Designing a minibinder against an IS200/IS605 family transposase

The target is an IS200/IS605 family transposase from Chitinophagaceae, or possibly one domain of it. Nothing here was measured: all structures and effects come from a structure prediction model.

Target sequence: MGHTLNKSWIHVVWSTKKRQPFILPEIERYLYSELARLFEDQGCQLLALNGMPDHIHALIGPRLDRAVSDTMHRVKGASAHWMNRQSVPGGPFAWQTGYAVISVSHDIVRRVVGYIEHQKEHHQKIVFAQEWAQYEALGATWP

Starting design: QSIEDIDKLFPERDELILELMDLLEEHDGGEFVFEYSLEDIDGIKEQLEEIIEEIKEIIEELKEQ

Computed backbone of the complex, before any changes:
Amino acid sequence: MGHTLNKSWIHVVWSTKKRQPFILPEIERYLYSELARLFEDQGCQLLALNGMPDHIHALIGPRLDRAVSDTMHRVKGASAHWMNRQSVPGGPFAWQTGYAVISVSHDIVRRVVGYIEHQKEHHQKIVFAQEWAQYEALGATWP
Amino acid sequence: QSIEDIDKLFPERDELILELMDLLEEHDGGEFVFEYSLEDIDGIKEQLEEIIEEIKEIIEELKEQ
């Protein structure tokens, strides 16, 4: 491997089929551990992994000699199979076929890691802010 | 540039991405990969605002079809 200065970090986002909330709290950490193992098996660095009941965020350093699409196909396929082997309510489990790939330059990586690591907090804050704005429009007071 | 403003744009972008992927699966039924780059720390707010507007336009076009 020659010396390459073009390090691309990849933020991937993908969701469950129809955004069904299959990734419940009791299975979540086991799924995240399985996803981490799968990315490692593909030779990827994994800088961040988090999500919500209906979607996953990962920040990966892919292998330069392998297509990201091959990595995602294998990781999504194996993790869906793994999920279906668990007794998850509402199955069968499936991912959507699509995913987003966002290349992230080195100087932005730390900000994206922070964003991914705080997914639950970001989603909670968005819902609360929307509900609060609705209450303020109706003349509600806040202490 | 305001850090608080940028922090609000990340989840807005990603909710739009998720909506777009849901619509594309319903329209095409095939695998979809949405791809772009976030490369400029000095202009990160403007980059996020631009991609957010682009995604909104694509979503609107798909809903009109």

The 65-residue binder meets the target with two helices, a strand and their loops. Binder residues 32 to 38 pair backbone to backbone with target Y99, V101, S103 and S105, extending the target's sheet. The first helix runs from target Y115, past H57 and H55, to R19 and K17, where binder E15 and E25 form the respective salt bridges. Beyond the strand, binder I41 and I44 rest against target I108. Each variant below makes swaps in the binder and is compared with the best design so far.

1. P11H/I41A increases predicted affinity and is carried forward. In the first helix, binder H11 keeps proline's contact with target I126 but not with Y115. In the loop after the strand, A41 still touches target D107 but no longer reaches I108. Fewer contacts do not explain a gain, though removing a proline may steady the helix.

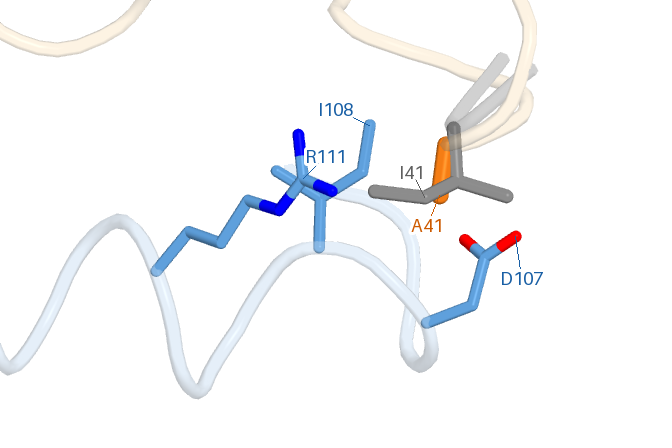
I41A beside target D107, I108 and R111, with the old side chain gray, the new one orange and target residues blue. Dashes in these pictures mark polar contacts in a single prediction; a bond that most other predictions lack is treated as absent in the text.

2. G30D/A41S leaves computed binding about level and is not kept. Loop residue 30 trades a backbone hydrogen bond to target T97 for a glancing contact, while S41 makes a backbone hydrogen bond to target D107. Binder E25 also gains a bond to target Q96. These small changes may offset one another.

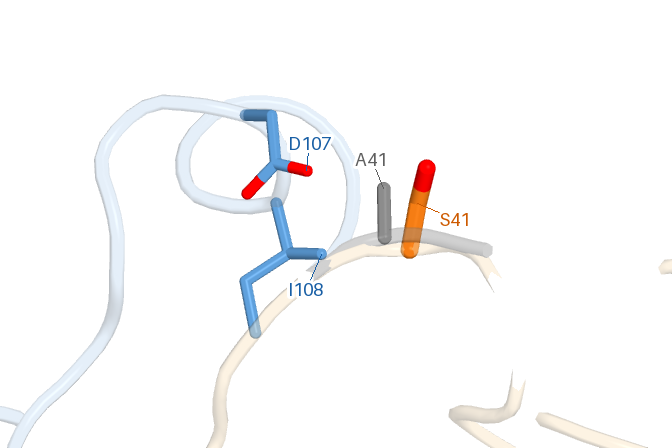
A41S with target D107 and I108.

3. M21Q/F32Y is far less likely to bind, by the model, which cannot place it with confidence. Binder M21 had lain against target Q96 and Y99, and F32 had paired with Y99 through its backbone. Tyrosine can make the same backbone bonds, so the likelier cause is a polar amide replacing methionine in a packed position.

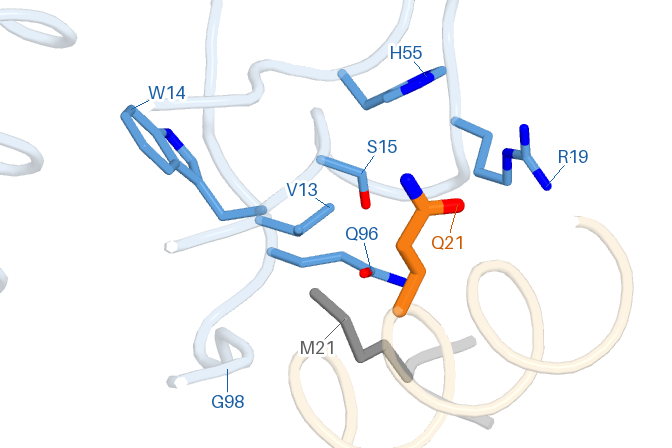
M21Q, laid onto the earlier pose, with target V13, W14, S15, R19, H55, Q96 and G98.

4. R13H/G29A gives a predicted loss. In the first helix, binder R13 had hydrogen-bonded to the target's H11; the shorter histidine rests on target I102 instead. Binder F34 also loses contact with target A100, which M21 now touches. Loop residue 29 has no lasting contact in either form, although losing glycine could strain the loop.

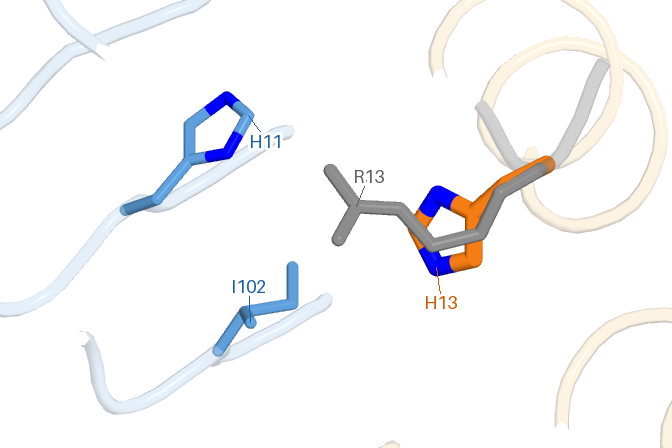
R13H with target H11 and I102.

5. E15Q/F32A scores about the same as the best design so far, which stays in place. Binder Q15 replaces the salt bridge to target R19 with a hydrogen bond, and A32 retains the backbone pairing with target Y99. Neither the charge at 15 nor the ring at 32 appears essential.

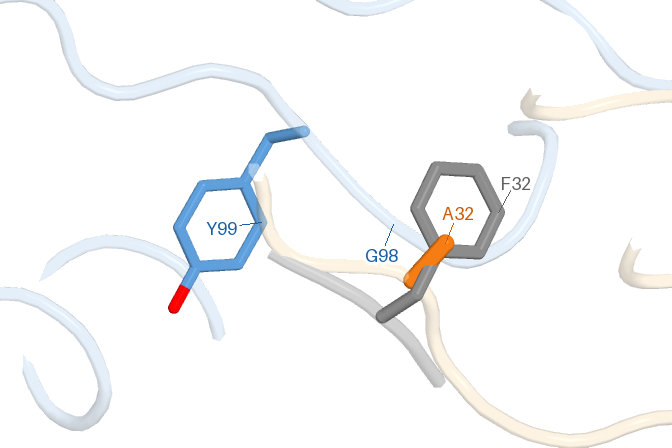
F32A with target G98 and Y99.

6. With R13L/E15H/D40Q, computed binding goes down sharply, and no reliable pose emerges. The swaps remove the side chains that bonded to target H11 and R19, while loop residue D40 had only grazed target S105 and I108. Disturbing both polar contacts of the helix together may be too much, but the effects cannot be separated.

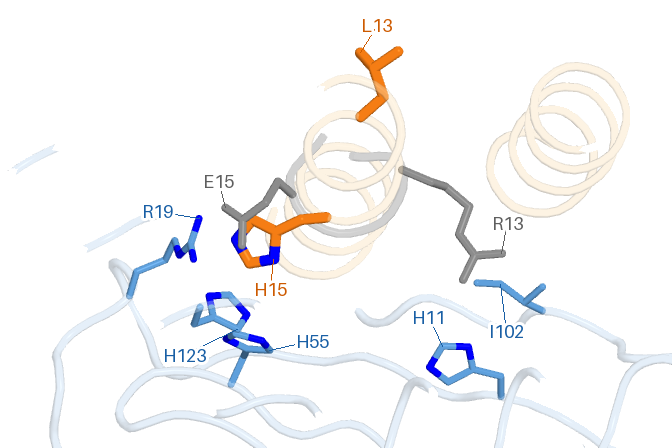
E15H and R13L, laid onto the earlier pose, with target H11, R19, H55, I102 and H123.

7. F10I/V33S decreases predicted affinity. Binder F10 had touched target V112 and Y115 and made a backbone hydrogen bond to Y115; isoleucine keeps only the packing against Y115. On the strand, S33 still meets target Y99 but loses V101. Both swaps give up nonpolar contact, and branching near the backbone may also make isoleucine awkward in this helix.

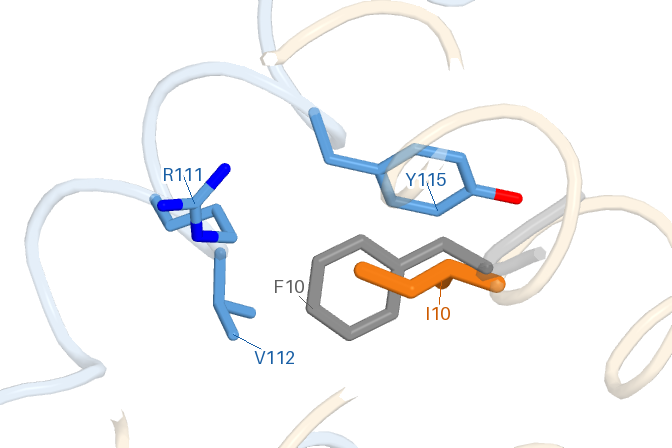
F10I with target R111, V112 and Y115.

8. E25M/I44Q scores below the best design so far. Methionine cannot keep binder E25's salt bridge with target K17, and it only brushes Q96 and T97. In the second helix, Q44 scarcely reaches target I108, where isoleucine had packed. Each swap spoils a chemical match, one between charges and one between nonpolar groups, so either could account for the loss.

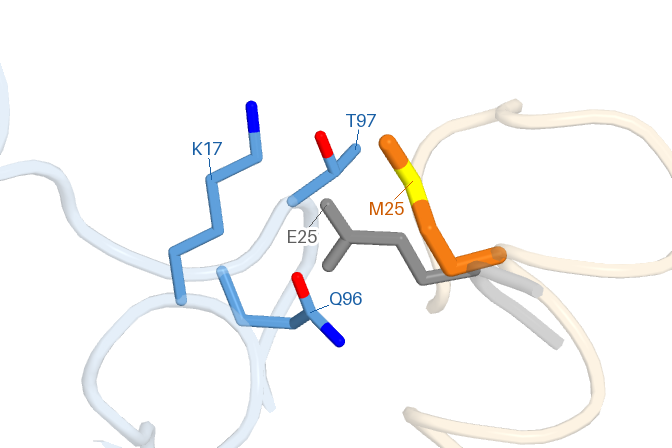
E25M with target K17, Q96 and T97.

9. For E31D/D40I, computed binding goes down. The shorter loop residue D31 exchanges packing on target T97 for a hydrogen bond to the backbone of G98. Binder I40 is as remote from target S105 and I108 as aspartate was, and neighboring A41 loses its contact with target D107. The isoleucine probably adds exposed nonpolar surface with nothing in return.

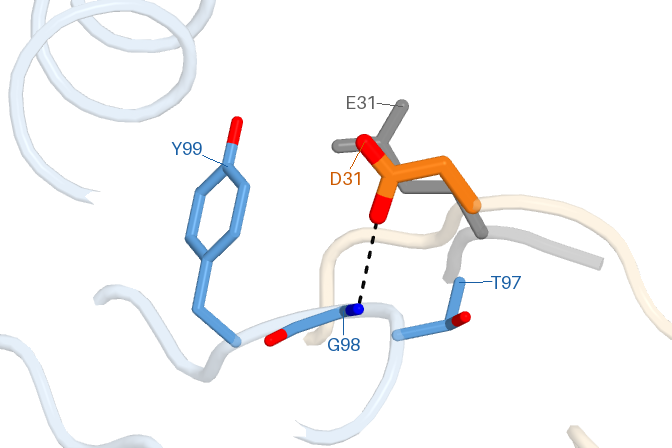
E31D with target T97, G98 and Y99.

10. R13K/D14F/E35G brings a large predicted loss. Binder F14 touches target H11, V13, H57, I102 and Y115, a broader patch than aspartate did, but cannot keep its hydrogen bond to Y115. Binder F10 loses its bond to Y115 too, and K13 lets go of target H11. Strand residue 35 hardly meets the target, though glycine may loosen the strand. The extra packing apparently cannot make up for these costs.

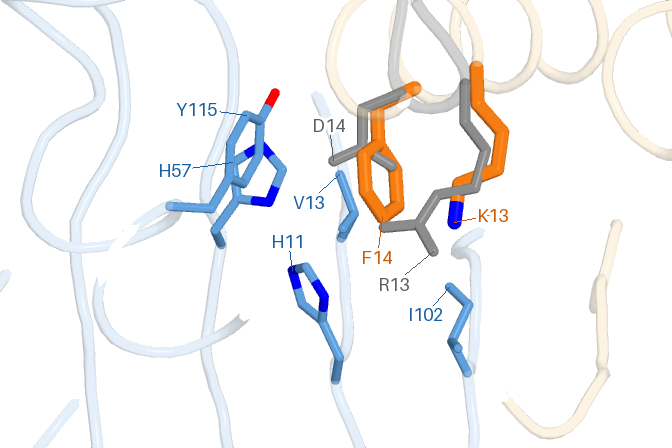
D14F and R13K with target H11, V13, H57, I102 and Y115.

11. L18F/M21L increases predicted affinity and becomes the best design so far. Binder F18 keeps leucine's contacts with target R19 and H55, extends to V13, W14 and S15, and adds a backbone hydrogen bond to Q96. One helical turn away, L21 adds target G98 to methionine's contacts with Q96 and Y99. Together they seem to fill the space beside the target's sheet more completely.

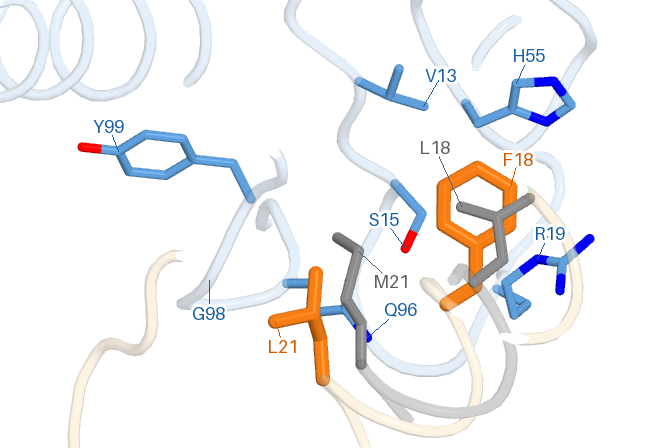
L18F and M21L with target V13, S15, R19, H55, Q96, G98 and Y99.

12. F10M/Y36A yields a predicted gain, and both swaps are kept. Binder M10 preserves phenylalanine's packing on target R111 and Y115 and its backbone bond to Y115. A36 loses contact with target I102 but still pairs with V101 and S103, and binder D7 now touches target Y115. Slimmer side chains may let the helix settle, though the contacts offer no clear explanation.

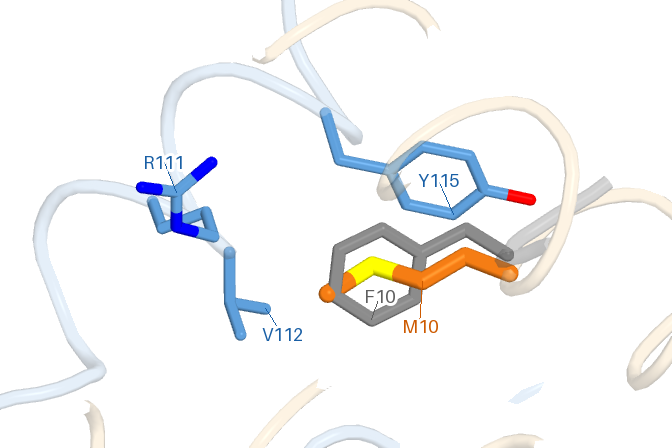
F10M with target R111, V112 and Y115.

13. F32Y/K45E leaves predicted affinity essentially unchanged and is set aside. Binder Y32 makes the same backbone bonds with target Y99, and residue 45, in the second helix, has no steady contact with either charge. Tolerance of tyrosine here supports the inference that M21Q caused the loss in variant 3.

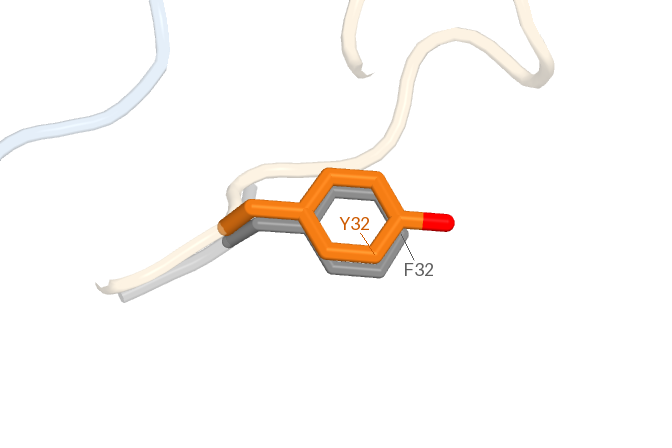
F32Y, with no target residue near enough to be drawn.

14. R13M/F18L is less likely to bind, by the model. Binder M13 rests on target I102, as arginine does at this stage. Returning to leucine at 18 gives up the contact with target V13 and the backbone bond to Q96. This fits a preference for the larger ring, although losing the arginine may contribute.

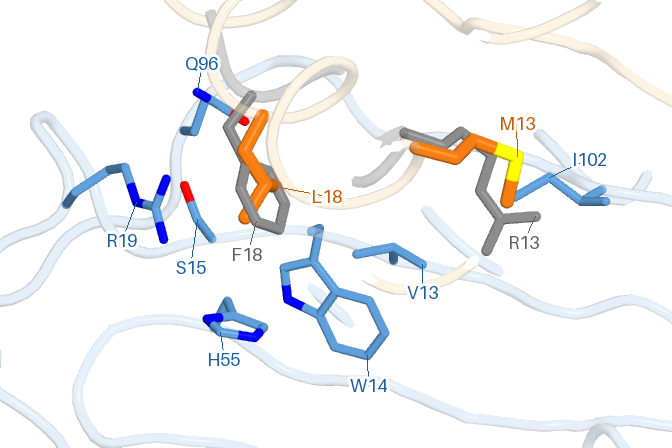
F18L and R13M with target V13, W14, S15, R19, H55, Q96 and I102.

15. With D7F/L24A/I44L, computed binding goes up, and all three swaps are carried forward. Near the start of the first helix, F7 covers target G114 as well as Y115; glycine's lack of a side chain plausibly leaves room for the ring. Binder L44 maintains the packing on target I108, and residue 24 stays out of steady contact. F7 is the most visible improvement, but its effect is not isolated.

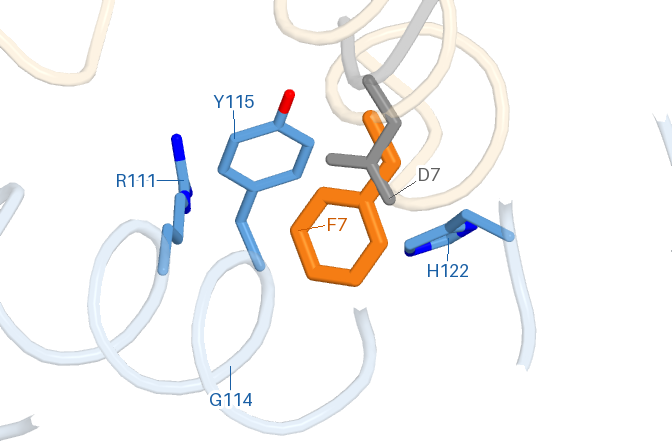
D7F with target R111, G114, Y115 and H122.

16. F34I/S37A scores level with the best design so far and is not adopted. Binder I34 preserves both the backbone pairing with target Y99 and V101 and the contact with A100. Residue 37 only skims the target near S103 in either form. The strand seems to accept different side chains as long as its pairing survives.

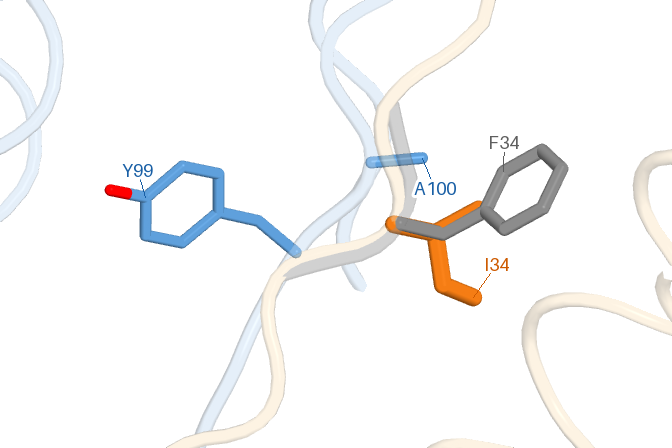
F34I with target Y99 and A100.

17. M10L/D22N/L38W greatly decreases predicted affinity. Binder L10 keeps methionine's contacts with target Y115, while N22 hydrogen-bonds to target K18 instead of Q96. W38 shifts from target I102 to I108 and V112 and loses its backbone pairing with S105. Binder A41 also loses its backbone bond to target D107. The bulky tryptophan may pry the end of the strand away, though the other swaps could contribute.

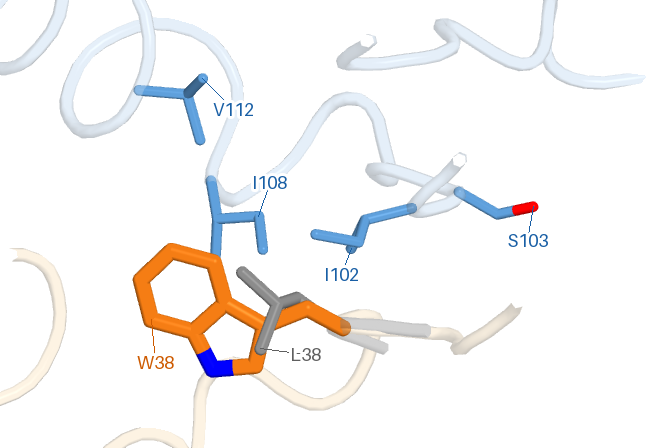
L38W with target I102, S103, I108 and V112.

18. E15T/L21H scores far below the best design so far, and the model finds no dependable pose. Binder E15 had paired with target R19, and L21 had fitted against target Q96, G98 and Y99. As in variant 3, a polar residue at 21 accompanies the collapse. Threonine may add to it, being short for reaching R19 and less suited to a helix.

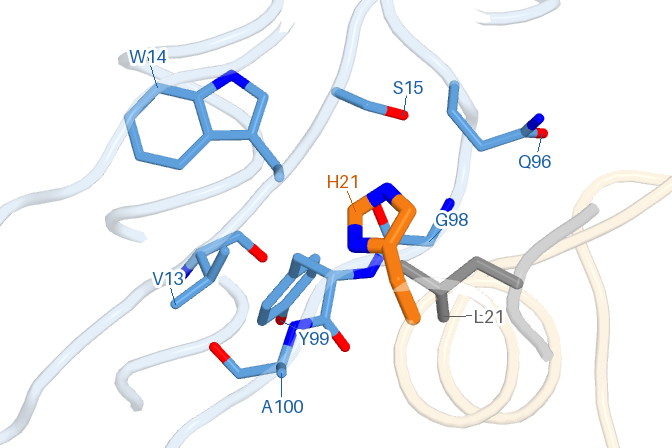
L21H, laid onto the earlier pose, with target V13, W14, S15, Q96, G98, Y99 and A100.

The best design overall is variant 15, which carries D7F/F10M/P11H/L18F/M21L/L24A/Y36A/I41A/I44L. It scores far above the starting design, and its interface is predicted with confidence.

Final design: QSIEDIFKLMHERDELIFELLDLAEEHDGGEFVFEASLEDADGLKEQLEEIIEEIKEIIEELKEQ

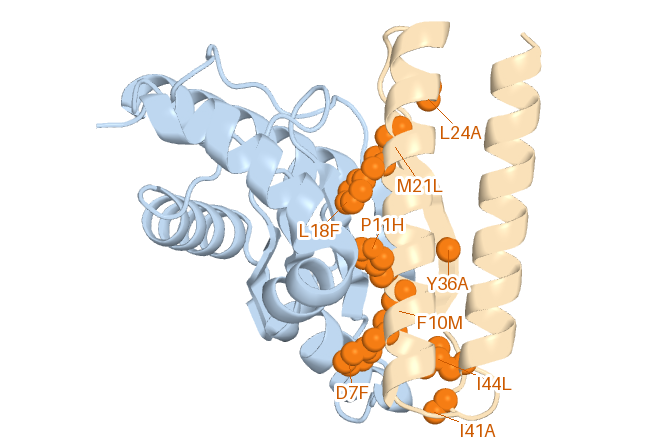
The final complex, with the target pale blue, the binder pale orange and side chains that differ from the start as orange spheres.

The predictions favor a binder whose residues 32, 34, 36 and 38 pair through the backbone with the target's edge from Y99 to S105. Side chains can vary at 32, 34 and 36, while leucine at 38 meets target I102 without disturbing the pairing. Along the first helix, the preferred arrangement places phenylalanine at 18 against target V13 to S15, R19 and H55, leucine at 21 against Q96, G98 and Y99, and phenylalanine at 7 and methionine at 10 around Y115. Binder position 44 suits leucine or isoleucine against target I108, and 41 can be small.

The favored polar contacts join binder D14 to target Y115, D22 to target Q96, E25 to target K17, and glutamate or glutamine at 15 to target R19. Arginine is the safest choice at binder position 13, since every variant replacing it scores lower. Because the swaps always come in groups, these preferences remain inferences. On that basis, the predictions disfavor polar residues at 21 or 44, nonpolar replacements at 14 or 25, glycine within the strand, and extra bulk at 38 that breaks the backbone pairing.